Substitutions in a minibinder against SpoVG

The target is the putative septation protein SpoVG, and the starting design is a 72-residue minibinder with three helices. Modelling cannot place it on the target with confidence. All structures and binding effects here are computed estimates that would need checking by experiment.

Target sequence: MEVTDVRLRRVNTEGRMRAIASITLDGEFVVHDIRVIDGNNGLFVAMPSKRTPDGEFRDIAHPINSNHRGKIQDAVLAEYHRLGEVEVEFEEAGAS

Starting design: SNMSMDERYRRELRRYAAMVRAASKQGDSERVQDLEESFFSWLYNAADEDGVSEATVDRYFDEAEALFEALQ

This is the structural model for those sequences.
């Protein structure tokens, strides 16, 4: 299973939540409402969840092992860096 | 009565803290990271649905991170 597309928009530059994204898996299946969060140990990706009738929360989509979690996170964060701070790479090249 | 966001946060924090401590004692740093990210994923989803302010969620985040770090 591969992440074949990531679409991402920035939502807040001053808080810990930095972006909301959607991913496409194998060109056939989309997961919406993925969050990019700025933790003290770096950026990470939160999967969407919903409140159940009993008041608990359950992920509506999530990777089932660390390998697939890593692939999803890497793809989303790569796009975050490309779009959210896309000009940083351009500016750094000019500064060198 | 309905359980408040603060009560749910503390219940989830205690649950995850126990799992983090156990994984850390086993030297399973990948599982520790997975547990922390799962907790914070839950936190943001729950806070968003309950309409909890961003400042409040950031305080919960900071408190939980400090606890998880102390358990390692």
């Amino acid at each position: 299973m591969e992440v074949t597309d990531v679409r991402l928009r920035r939502v807040n530059t001053e808080g810990r939540m930095r972006a909301i994204a959607s991913i496409t898996l194998d060109g056939e299946f989309v997961v919406h409402d993925i969050r990019v969060i700025d933790g003290n140990n770096g950026l990470f990706v939160a999967m969407p969840s919903k409140r159940t009738p009993d008041g608990e929360f359950r992920d509506i989509a999530h990777p089932i092992n660390s390998n697939h979690r890593g692939k999803i996170q890497d793809a989303v964060l790569a796009e975050y860096h490309r779009l959210g701070e896309v000009e940083v790479e351009f500016e750094e090249a000019g500064a060198s | 009565s309905n359980m408040s966001m603060d009560e749910r946060y503390r219940r989830e924090l205690r649950r995850y803290a126990a799992m983090v401590r156990a994984a850390s004692k086993q030297g399973d740093s990948e599982r520790v990271q997975d547990l922390e990210e799962s907790f914070f994923s839950w936190l943001y989803n729950a806070a968003d649905e309950d309409g909890v302010s961003e400042a409040t969620v950031d305080r919960y985040f900071d408190e939980a991170e400090a606890l998880f770090e102390a358990l390692q």

Substitutions always refer to the binder, and target residues are labelled as such.

1. R8E reverses a charge in helix 1, where the uncertain pose leaves R8 without assignable contacts. Against the start, the predicted advantage goes to the variant. E8 forms a salt bridge with target R51, which an arginine would probably repel. This becomes the best design so far.

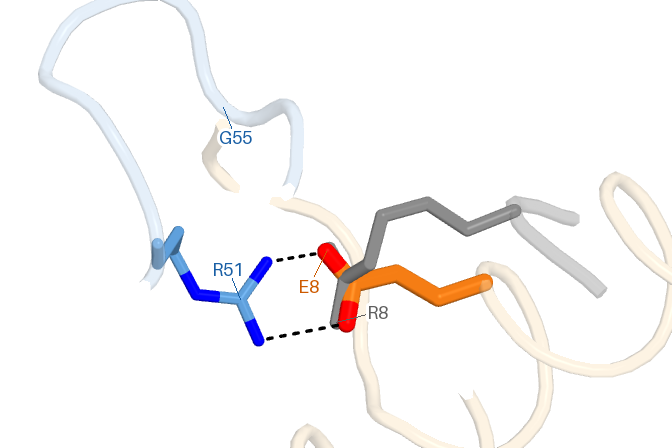
R8E beside target R51 and G55, with the old side chain gray, the new one orange and target residues blue. Only one of the repeated predictions is pictured each time, with dashes for its possible hydrogen bonds; some don't hold up in repeat predictions, and the text doesn't count them.

2. S41K/Y44R changes helix 2, where S41 rests on target A46 and Y44 on target M17 and I37. Predicted binding is equivalent, and neither is kept. Both new residues retain those contacts, and K41 pairs with target D59. However, R44 sits near the like-charged target R35, and contacts with target S49 and R51 are lost elsewhere, so gains and losses may cancel.

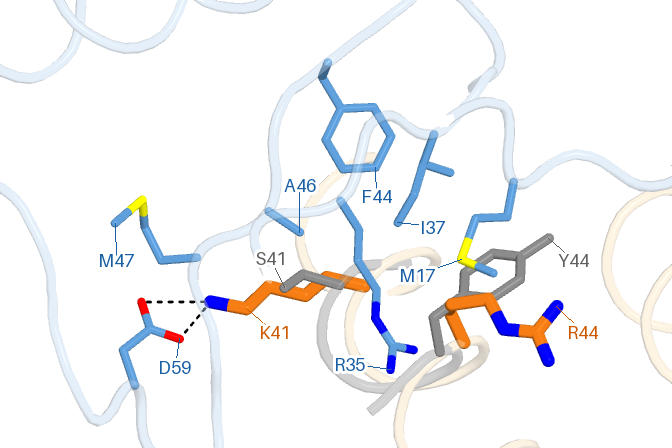
S41K and Y44R among target M17, R35, I37, A46 and D59.

3. E30R/E65T replaces E30 in helix 2, which has no lasting contact, and E65 in helix 3, which pairs with target R16 and leans on target N40. The variant is modelled as an improved binder, and both substitutions stay. T65 trades the salt bridge for a hydrogen bond to target N40, while R30 grazes target S66. A short polar side chain may suit that loop, though either change could be responsible.

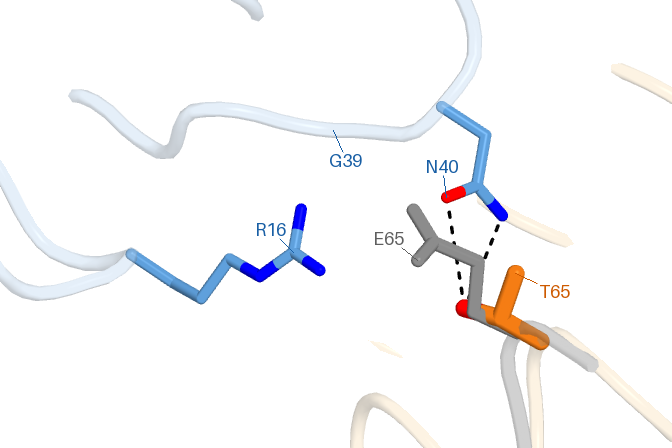
E65T beside target R16, G39 and N40.

4. E8F removes the salt bridge to target R51. Relative to the best design so far, this makes an equivalent predicted binder, so E8 stays. F8 lies against target R51, while binder R11 gains a salt bridge to target E56 and binder F61 reaches target N40. Since glutamate and phenylalanine both serve, the earlier gain may owe much to removing the arginine.

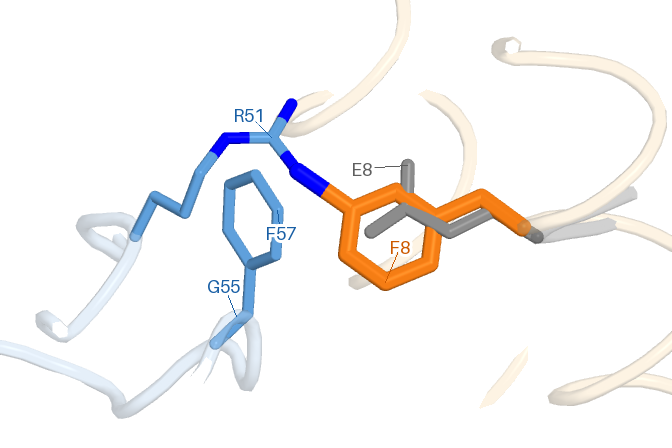
E8F beside target R51, G55 and F57.

5. K25A/E37Y replaces K25 in helix 1, which makes no regular contact, and E37 in helix 2, which lies against target F44. With these changes, the binder is expected to bind far worse, and both are dropped. No reliable pose remains, so there are no new contacts to explain the loss or divide the blame.

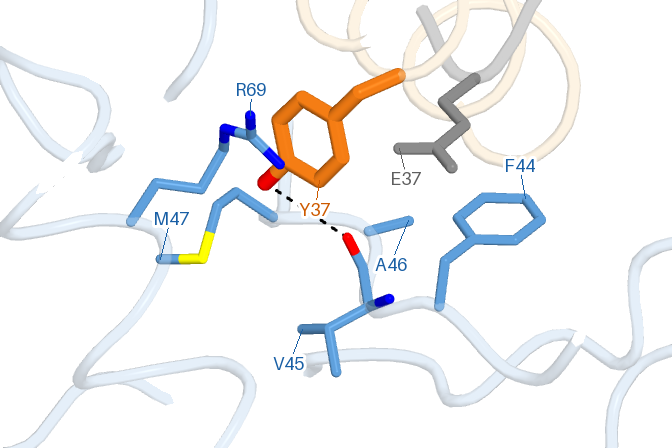
E37Y with target F44, A46 and R69.

6. M19R/S41G changes M19 in helix 1, which has no stable target contact, and S41, which rests on target A46. The variant is predicted to bind tighter, and both carry forward. R19 also finds no partner, while G41 brushes target I37, F44 and A46. Glycine may let the helix settle against this hydrophobic patch, but lysine was tolerated here in design 2, and several other contacts disappear, so the cause is unclear.

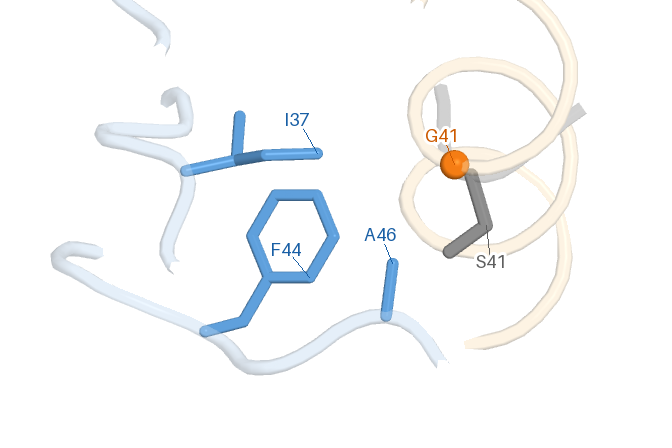
S41G facing target I37, F44 and A46.

7. R15Y/N45F replaces two polar contacts. R15 in helix 1 pairs with target E56, and N45 in helix 2 hydrogen-bonds to target R35, S49 and the M47 backbone. The predicted advantage stays with the best design so far. Y15 loses steady contact, while F45 packs against target R35, M47, P48, S49 and F57. That packing apparently cannot repay the combined loss of a salt bridge and hydrogen bonds.

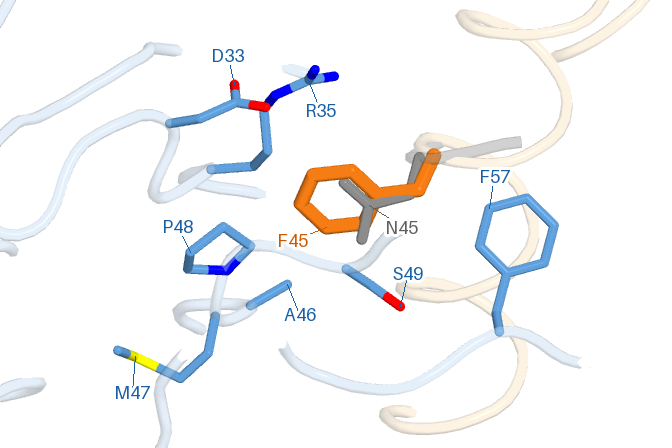
N45F among target R35, M47, P48, S49 and F57.

8. E37Y alone changes the residue lying against target F44. Computed binding is far worse, and the substitution is rejected. Again the binder cannot be placed reliably. Tyrosine here is therefore enough to do the damage, perhaps through its bulk or the lost negative charge.

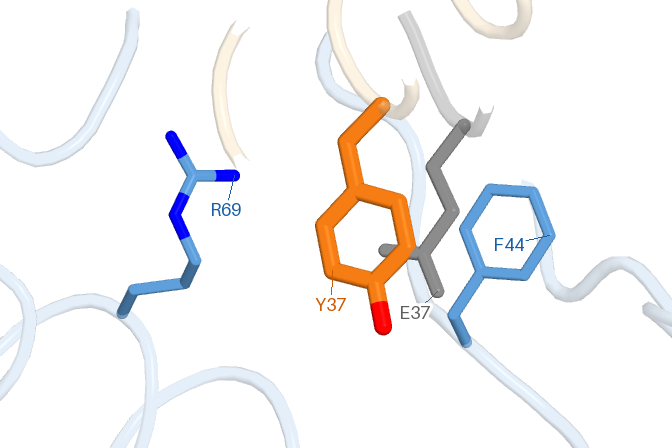
E37Y beside target F44 and R69.

9. F40M/E49W alters helix 2, where F40 lightly touches target I37, N40 and F44, and E49 pairs with target R51. The variant is modelled as a severely compromised binder and is discarded. M40 makes only faint contacts, and W49 rests on target K50 and F57. Losing the charge pair is a plausible cost, although the missing ring at position 40 may also matter.

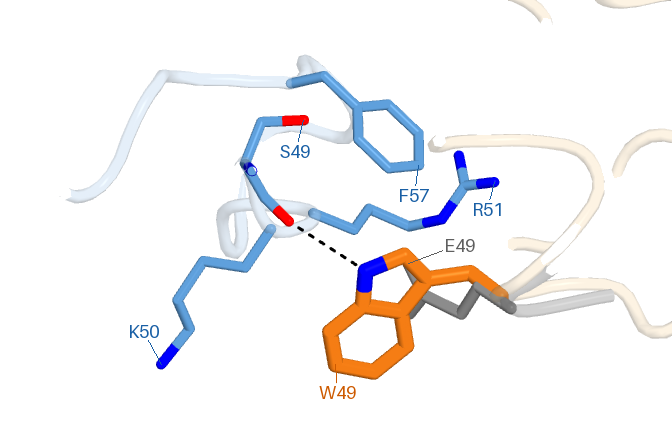
E49W among target S49, K50, R51 and F57.

10. E12R/W42L replaces E12 in helix 1, close to the like-charged target E56, and W42 in helix 2, which lies on target F57. The pair makes a better predicted binder and is kept. R12 forms a salt bridge with target E56, while L42 only skims target S49, F57 and D59. Binder E49 and E54 gain packing on target R51 and G15, respectively. Turning repulsion into attraction is the likeliest explanation, though it is not tested alone.

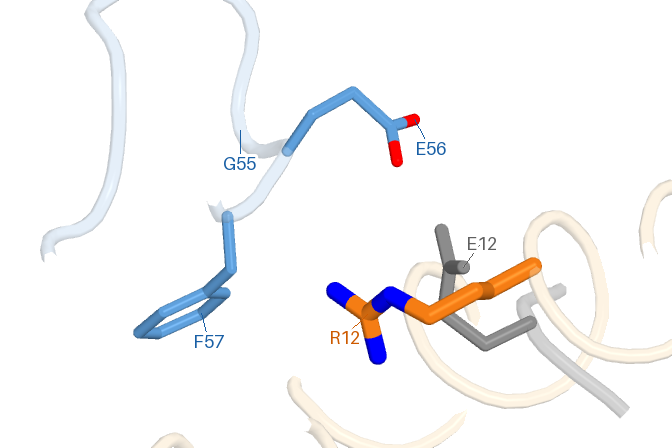
E12R beside target G55, E56 and F57.

11. A18R/E37Y changes A18 in helix 1, which has no persistent contact, along with the glutamate against target F44. The binder is expected to bind far worse, so neither stays. R18 finds no partner and Y37 still meets target F44, but the packing just gained by binder E49 and E54 disappears. Given design 8, the tyrosine is the main suspect.

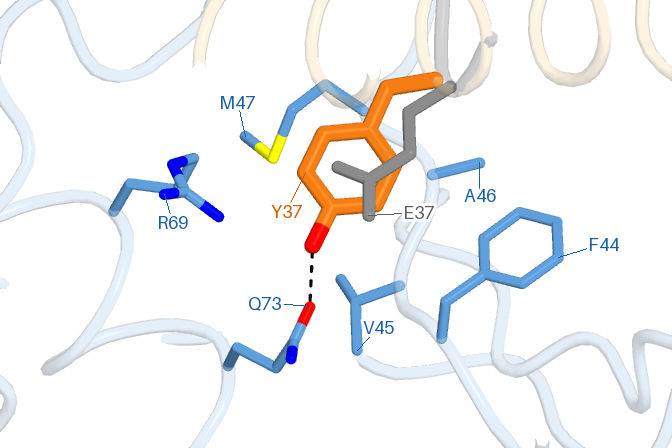
E37Y near target F44, R69 and Q73, with the old binder laid onto the new pose.

12. R15Q/T65V replaces R15, paired with target E56, and T65, hydrogen-bonded to target N40. Predicted binding is far weaker, and both are dropped. Q15 scarcely reaches target E56, and V65 touches target N40 without a hydroxyl to bond with. Binder E69 picks up a hydrogen bond to that asparagine, but this apparently cannot offset losing both original interactions.

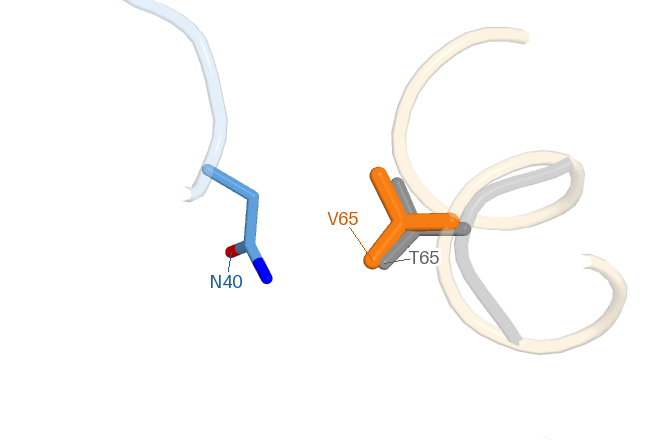
T65V beside target N40.

13. F40N/F61L removes two rings. F40 brushes target I37, N40 and F44, while F61 in helix 3 lies on target R16, G39 and N40. The prediction strongly favors the best design so far. Binder N40 meets target F44, L61 retains only target R16, and contacts shift elsewhere, including loss of the salt bridge from binder R11 to target E56. One or both rings probably help seat the binder.

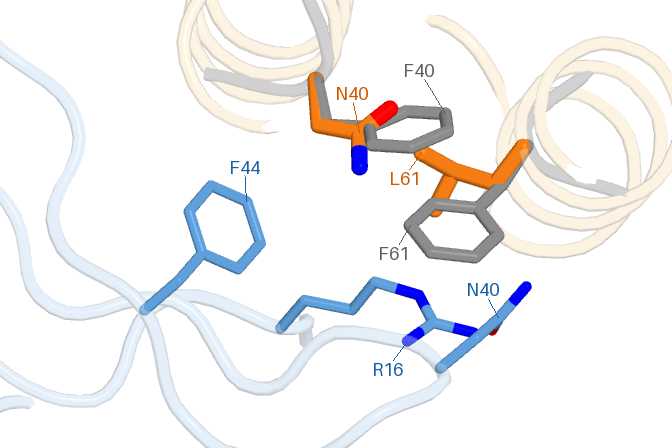
F40N and F61L near target R16, N40 and F44, with the old binder laid onto the new pose.

14. E37Y is tried alone on the current background, where E37 still lies against target F44. Computed binding is far worse, so E37 stays. Y37 keeps that contact, but binder E49 loses packing on target R51, and binder F61 and T65 lose their hold on target N40. The larger side chain may disturb how the whole binder sits.

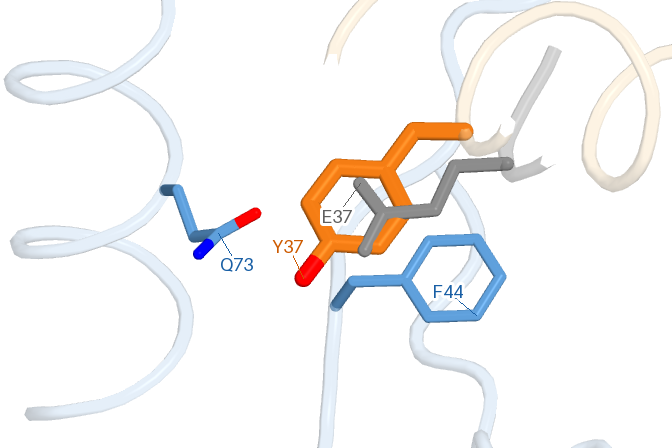
E37Y beside target F44 and Q73.

15. M3P/E37R changes M3, a loop residue with no steady contact, and the same glutamate against target F44. The variant is modelled as a much poorer binder and is discarded. P3 gains no contact and R37 still touches target F44, but binder R11 loses target E56 and binder F61 loses target N40. This fits a preference for glutamate at 37, although the proline could contribute.

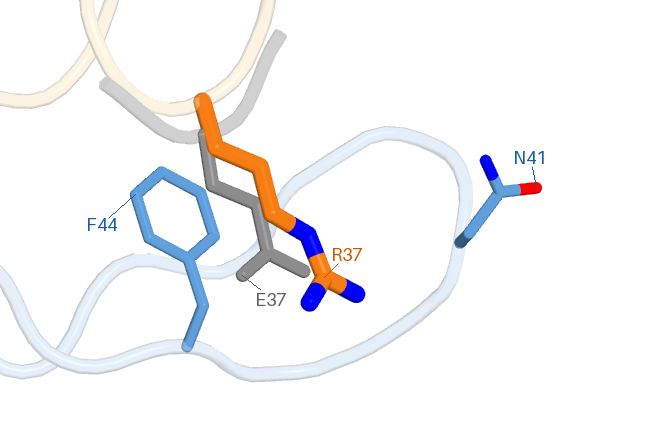
E37R beside target N41 and F44.

16. Q33R/D48V alters helix 2, where Q33 grazes target N41 and D48 pairs with target R35. The result is a better predicted binder, and both are kept. R33 has no lasting contact and V48 hardly reaches target R35. Elsewhere, binder D34 engages target S66 and R69 and binder L42 meets target R58, while binder E49 and F61 lose some contacts. The new side chains do not explain the gain directly, and a small repositioning may be responsible.

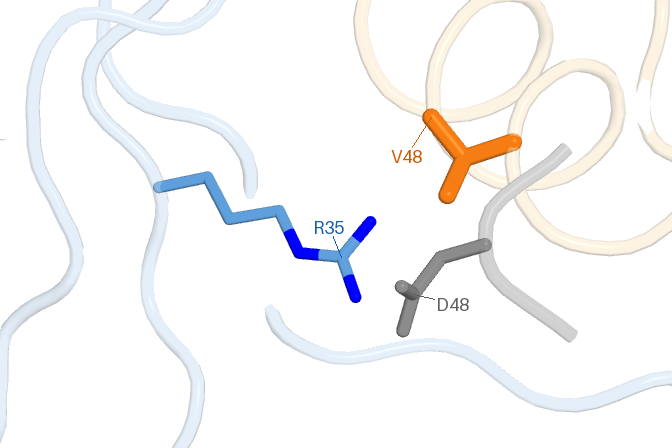
D48V beside target R35.

The best design overall carries R8E/E12R/M19R/E30R/Q33R/S41G/W42L/D48V/E65T. It has a confidently modelled interface and is predicted to bind far better than the start.

Final design: SNMSMDEEYRRRLRRYAARVRAASKQGDSRRVRDLEESFFGLLYNAAVEDGVSEATVDRYFDEATALFEALQ

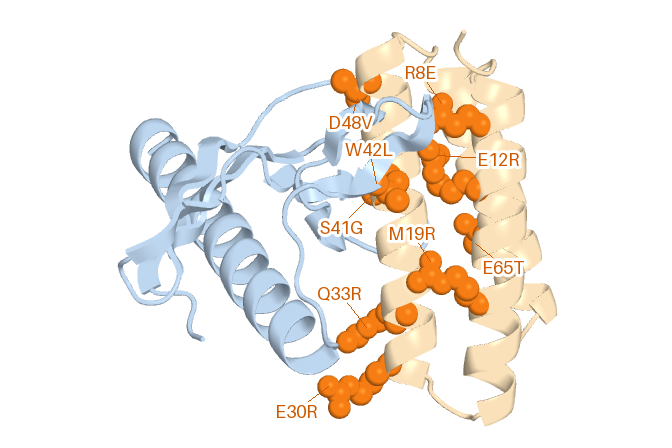
The final complex, with the target pale blue, the binder pale orange and side chains that differ from the start as orange spheres.

The predictions favor matching the target's local charges. Binder E8 and D50 meet target R51, while R11 and R15 meet target E56. Position 8 also accepts phenylalanine but disfavors arginine. Arginine at 12 looks preferable to glutamate, although its salt bridge is not a steady feature of the final model.

Along helix 2, the favored arrangement puts acidic D34 at target S66 and R69, E37 and aromatic F40 on target F44, and Y44 on target M17 and I37. Polar N45 bonds to target R35, M47 and S49. On helix 3, acidic D58 and aromatic F61 hold target R16, while D62 and T65 hydrogen-bond to target N40.

The clearest thing to avoid is tyrosine at 37, and arginine there is also suspect. On evidence from paired substitutions only, the predictions also discourage replacing R15, F40 or F61, or trading polar N45, E49 or T65 for hydrophobic residues. Not every salt bridge needs preserving, since those from binder E65 and D48 disappear in designs with better predicted binding.